# A minibinder on the strands and loops of a helix-destabilizing protein

The binder covers a patch of strands and loops, plus the edge of a helix, on a helix-destabilizing protein from Alphaproteobacteria. The patch mixes aromatic rings with charged and small polar side chains. The binder, a helical protein of 91 residues, meets it mainly through its first two helices and its C-terminus.

Target sequence: MFRFTAQGRIGKIEELKSKTLRISIAADRLAEGRDGQYTKTEWLRCVSFDADLNAEMLTQLDKGDSVTFEGRIVPTAWMKGEQKIYDNTFEITRYQRLSRPKAKTAPAKTKADETADVAA

Starting binder sequence: NLEEEEDEAEVALQGVIQIIQNEPDVERANRYVRRMIENFLAEIGKEPEQTAQVQRQVRYLRQVAAAIRAAGNRLSRRELERIARTLRRLL

All structures and effects on binding here are computed, so they are plausible guesses rather than measurements. Each variant makes one substitution in the template, the best binder so far.

## The first helix and the C-terminus

What happens to binding when the binder carries E8Q? Its Glu8 rests against target Leu16 and Lys17 and hydrogen-bonds to the Lys17 backbone. Predicted binding deteriorates sharply. No reliable bound arrangement emerges, suggesting that a neutral amide cannot replace the carboxylate.

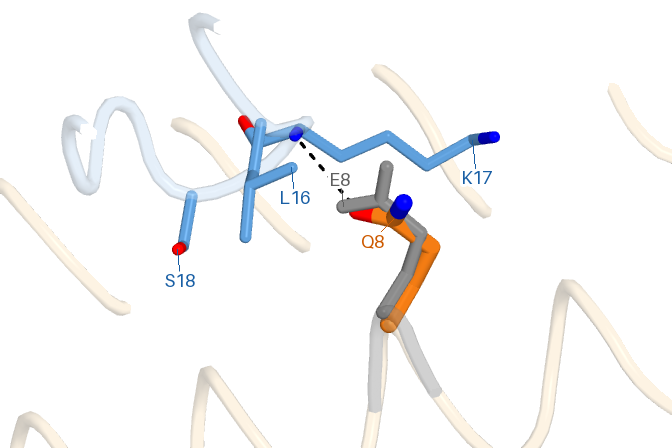
E8Q, with the old side chain gray, the new one orange, and target Leu16, Lys17 and Ser18 blue. In every panel, a dashed line is a polar contact in that particular model; only those that persist from model to model count as bonds in the text.

If we swap in E8D, shortening that same glutamate, does the binder hold on any differently? Yes, it is predicted to lose much of its hold. Its placement becomes uncertain; aspartate keeps the charge but probably cannot reach the target backbone.

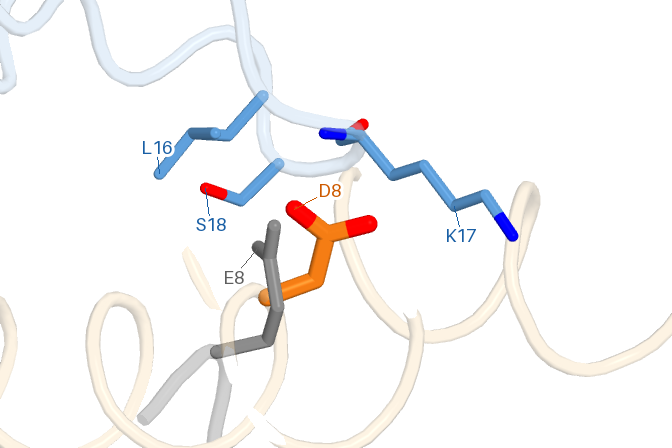
E8D beside target Leu16, Lys17 and Ser18.

Does L91F push affinity up or down? The binder's last residue, Leu91, lies against target Trp78 and shares a backbone hydrogen bond with target Met79. Predicted affinity goes far down. The complex is no longer modelled with confidence, perhaps because the ring is too bulky here.

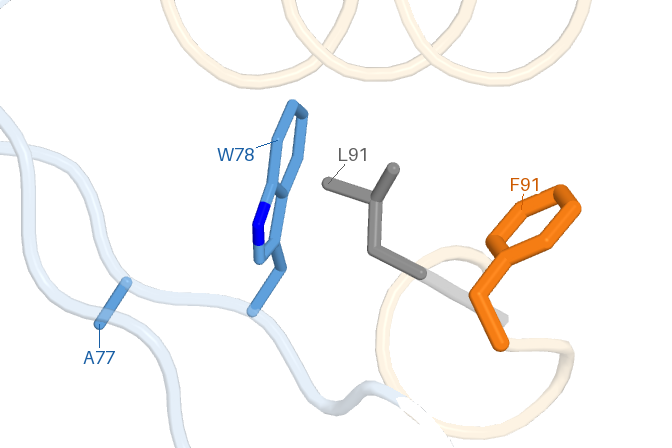
L91F beside target Ala77 and Trp78.

What happens with E5N, at a first-helix position that has no lasting target contact? Predicted binding improves, and this variant becomes the template. Binder Asn5 only grazes target Lys17, too little to explain the gain.

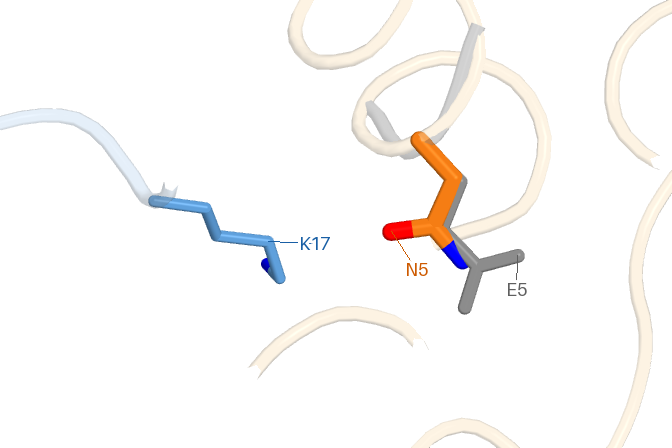
E5N beside target Lys17.

## Around target Lys17 and Phe49

Does the binder hold on differently with M36Y, which replaces a second-helix methionine lying against target Phe49? Yes, its modelled hold is far weaker. It finds no dependable position, and a rigid ring may not fit where flexible methionine does.

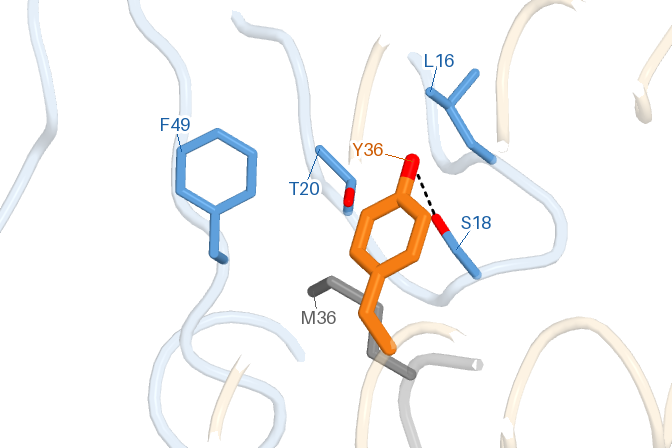
M36Y among target Leu16, Ser18, Thr20 and Phe49.

Which way does affinity move with N5L, replacing the asparagine that grazes target Lys17? Steeply down, in the prediction. The binding arrangement becomes uncertain. A greasy side chain may suit this edge poorly, though so faint a contact hardly explains the drop.

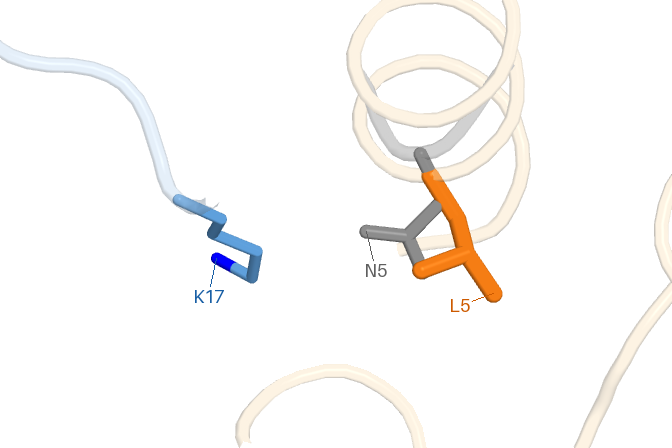
N5L beside target Lys17.

What does N39D do to binding, given that binder Asn39 in the second helix touches target Ser18 and Lys19? Binding is expected to improve, and the substitution is kept. Asp39 retains only the Lys19 contact. No salt bridge appears, so the contacts leave the gain unexplained.

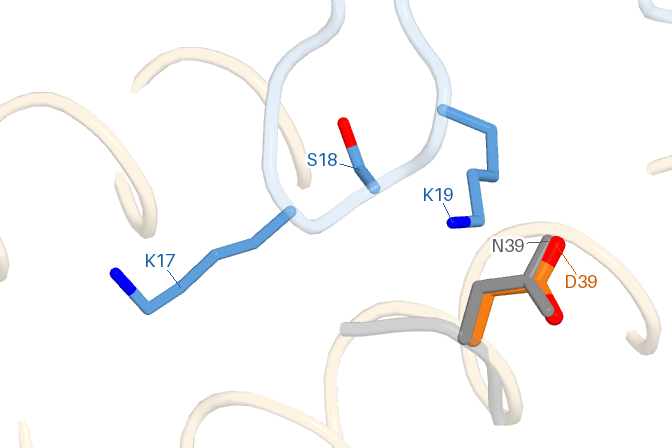
N39D beside target Lys17, Ser18 and Lys19.

Does the hold change if N5H replaces the binder asparagine that skims target Lys17? Yes, the predicted hold weakens greatly. No trustworthy complex forms. Since asparagine outperforms glutamate, leucine and histidine, this position may prefer a small polar residue.

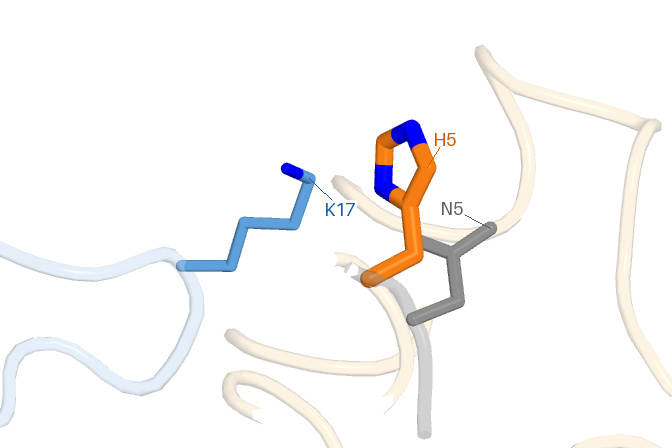
N5H beside target Lys17.

Would Y32R raise or lower affinity? Binder Tyr32, in the second helix, hydrogen-bonds to target Asp52. Computed affinity rises, and Arg32 joins the template. It only brushes target Phe49 and Asp50, but binder Arg28 takes over the salt bridge to Asp52 from binder Arg35, which also leaves target Ala51. Extra positive charge plausibly suits this acidic patch.

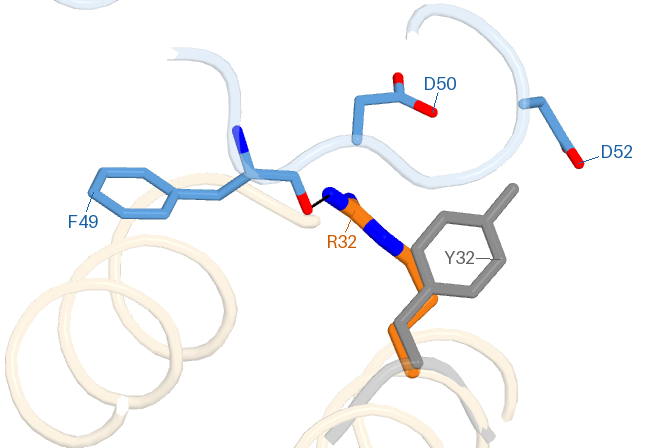
Y32R near target Phe49, Asp50 and Asp52.

What happens when E8V removes the glutamate that contacts target Leu16 and Lys17? Predicted binding deteriorates severely. The binder cannot be placed reliably, probably because valine's side chain offers no hydrogen bond to the target backbone.

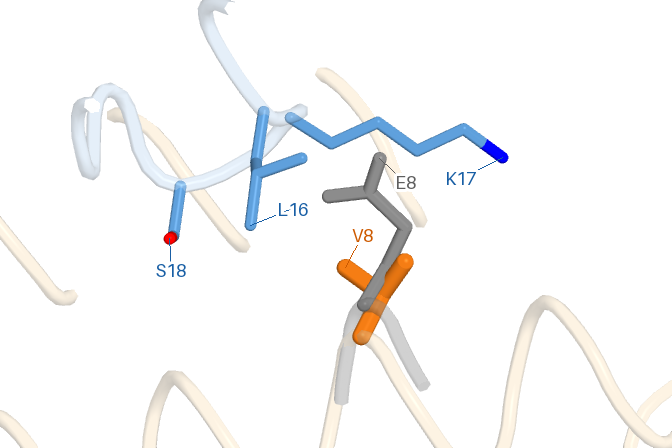
E8V beside target Leu16, Lys17 and Ser18.

Does G15A alter the hold, where the first helix's glycine scarcely meets target Phe49? Yes, the modelled hold is much poorer. Binder Ala15 presses on the ring, and binder Arg28 loses its bridge to target Asp52. Even one methyl group may shift a closely fitted helix.

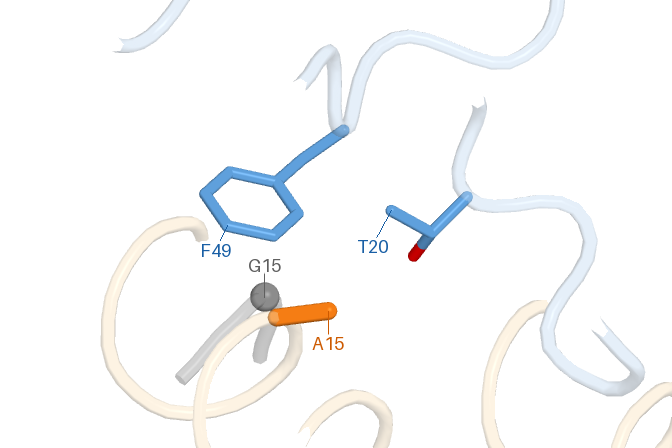
G15A beside target Thr20 and Phe49.

## The Trp78 strand and the wider interface

Does affinity rise or fall with L91W, replacing the leucine that meets target Trp78 and Met79? It is predicted to fall a long way. Binder Trp91 still touches Trp78 but loses the backbone bond to Met79, while binder Gln14 gains contacts with target Phe49 and Thr89. As with phenylalanine, bulk probably unseats the terminus.

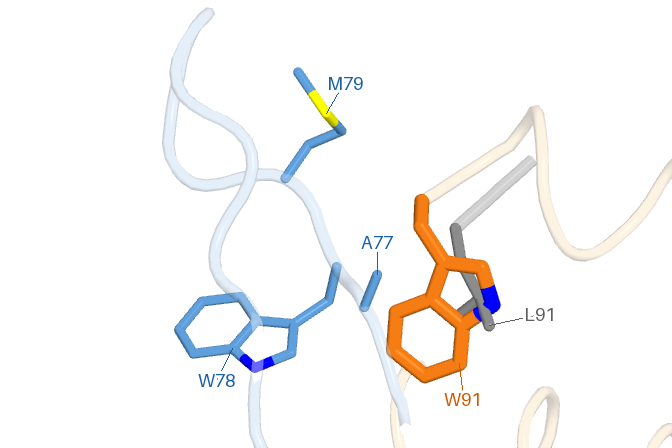
L91W beside target Ala77, Trp78 and Met79.

What becomes of binding with R32M, removing the arginine that brushes target Phe49 and Asp50? Predicted binding deteriorates greatly. Binder Met32 lies against Asp50, and binder Arg28 switches to that acid from target Asp52. Despite other new contacts, the bonds to target Arg22 and Met79 disappear, suggesting that losing the charge shifts the whole binder.

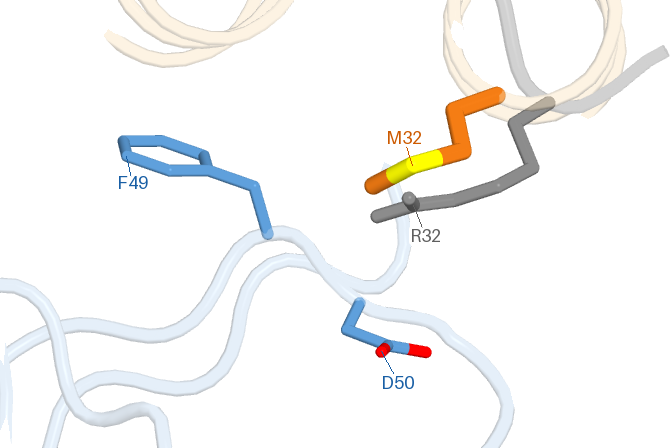
R32M beside target Phe49 and Asp50.

Is the hold any different when M36L replaces the methionine on target Phe49? Yes, it is expected to weaken. Binder Leu36 touches target Ser18 instead, and binder Arg35 displaces Arg28 at target Asp52. A contact with target Trp78 and the bond to Met79 also go. Branched leucine seemingly lacks methionine's reach.

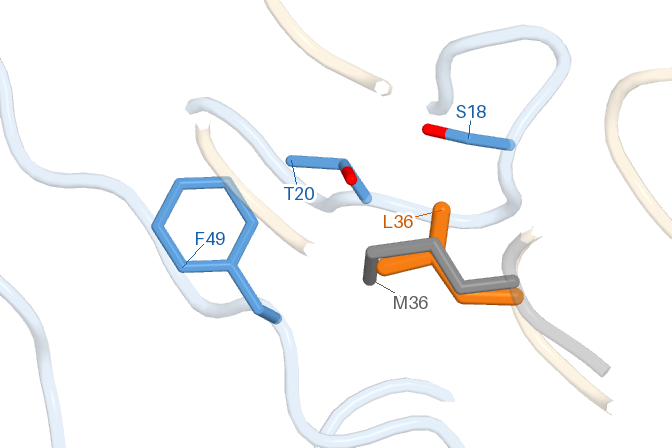
M36L among target Ser18, Thr20 and Phe49.

Where does D7Q send affinity, given the salt bridge from first-helix Asp7 to target Arg22? Down, by prediction. Binder Gln7 has no stable partner, and renewed contacts from binder Arg35 to target Ala51 and Asp52 apparently cannot make up for the missing charge pair.

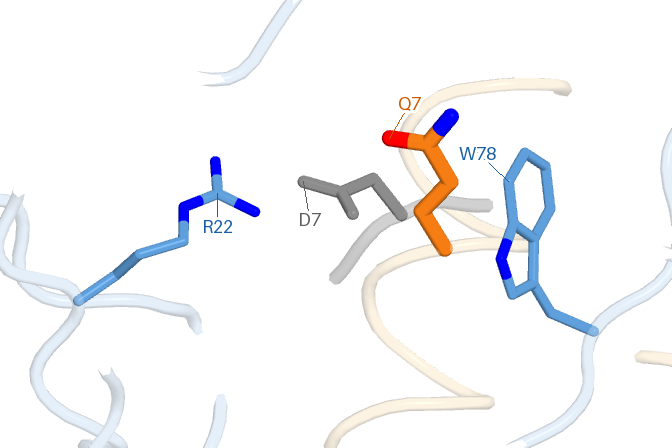
D7Q near target Arg22 and Trp78.

What happens with E10S, which trims a first-helix glutamate resting on target Trp78? Modelled binding improves, making this the template. Binder Ser10 hardly reaches the ring, but binder Gln14 hydrogen-bonds to target Thr89, and Gln53 of the binder's third helix to the target Met79 backbone. Removing negative charge beside the ring may be what helps.

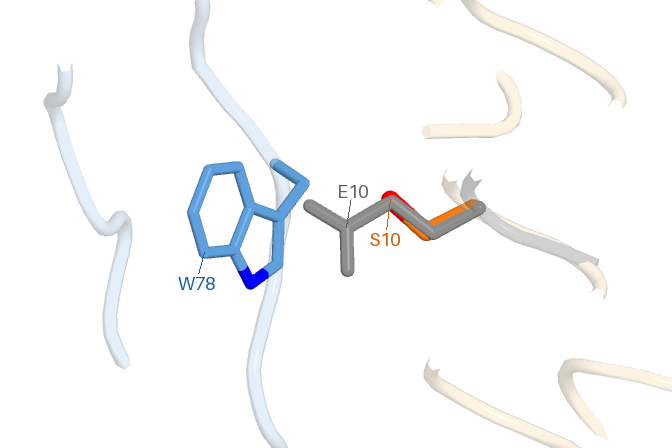
E10S beside target Trp78.

Does the binder hold on differently if D39A replaces the aspartate against target Lys19? Not really; the predicted hold is about the same, and Asp39 stays. Alanine also touches Lys19, which suggests that charge is unnecessary here.

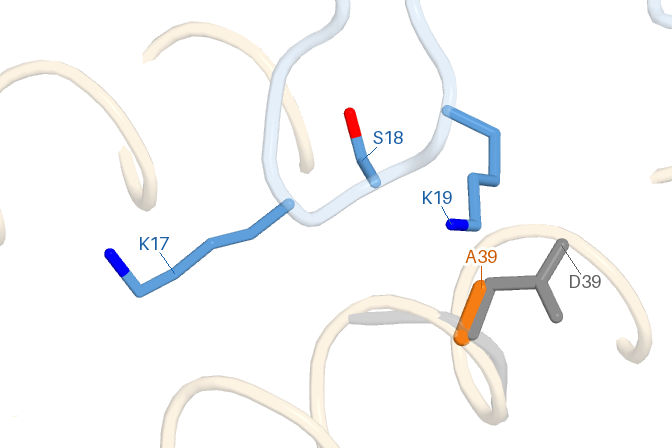
D39A beside target Lys17, Ser18 and Lys19.

Does N22W, enlarging a first-helix residue that touches target Arg72, push affinity up or down? Neither, the prediction suggests, so the template keeps Asn22. Tryptophan contacts target Met1 as well as Arg72, and binder Gln18 hydrogen-bonds to target Glu91. Lost bonds to target Thr89 and Asp52 may cancel these gains.

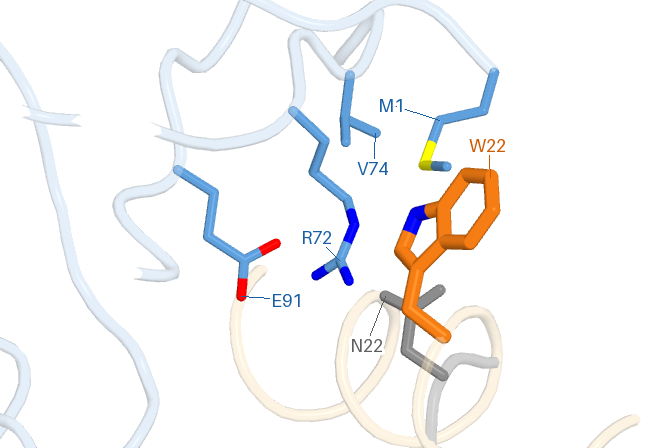
N22W among target Met1, Arg72, Val74 and Glu91.

What happens to binding when S10R replaces the serine that hardly reaches target Trp78? Predicted binding improves, and the substitution is kept. Binder Arg10 lies against the ring, although binder Gln14 loses its bond to target Thr89. A cation's attraction to an aromatic face would fit the order here: arginine, then serine, then glutamate.

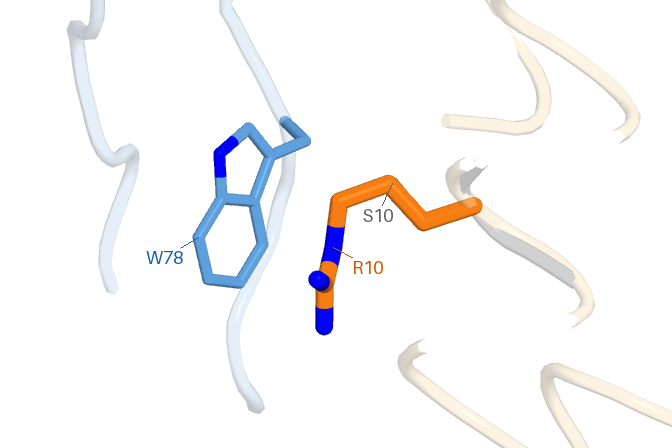
S10R beside target Trp78.

## The whole interface

The best design carries E5N, E10R, Y32R and N39D relative to the start, and is predicted to bind far better, with a confidently modelled interface.

Final binder sequence: NLEENEDEARVALQGVIQIIQNEPDVERANRRVRRMIEDFLAEIGKEPEQTAQVQRQVRYLRQVAAAIRAAGNRLSRRELERIARTLRRLL

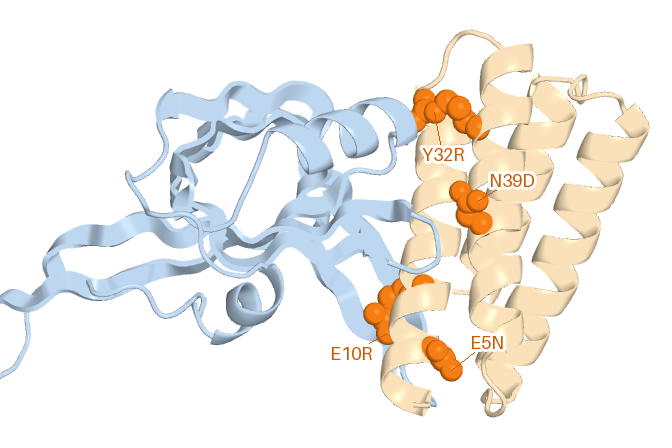
The final complex, with the target pale blue, the binder pale orange, and side chains that differ from the start as orange spheres.

What does this target want from a binder? On the binder's first helix, the predictions favor glutamate at 8 to reach the target Lys17 backbone, aspartate at 7 for target Arg22, and arginine at 10 against target Trp78. They also favor glycine at 15, leaving room for target Phe49, and asparagine at 5, for less clear reasons.

On the second helix, they favor flexible methionine at 36 against target Phe49, and arginines at 28 and 32 near target Asp50 and Asp52. At the C-terminus, leucine at 91 fits against target Trp78 while its backbone bonds to Met79. There is more freedom at binder position 39, where aspartate and alanine fare alike, and at 22, which accepts asparagine or tryptophan.

The predictions argue against aromatic bulk at binder positions 36 and 91, leucine or histidine at 5, shortening residue 8, and removing the charge at 7, 8 or 32. Added contact alone is a poor guide, since a residue that touches more of the target can cost bonds elsewhere.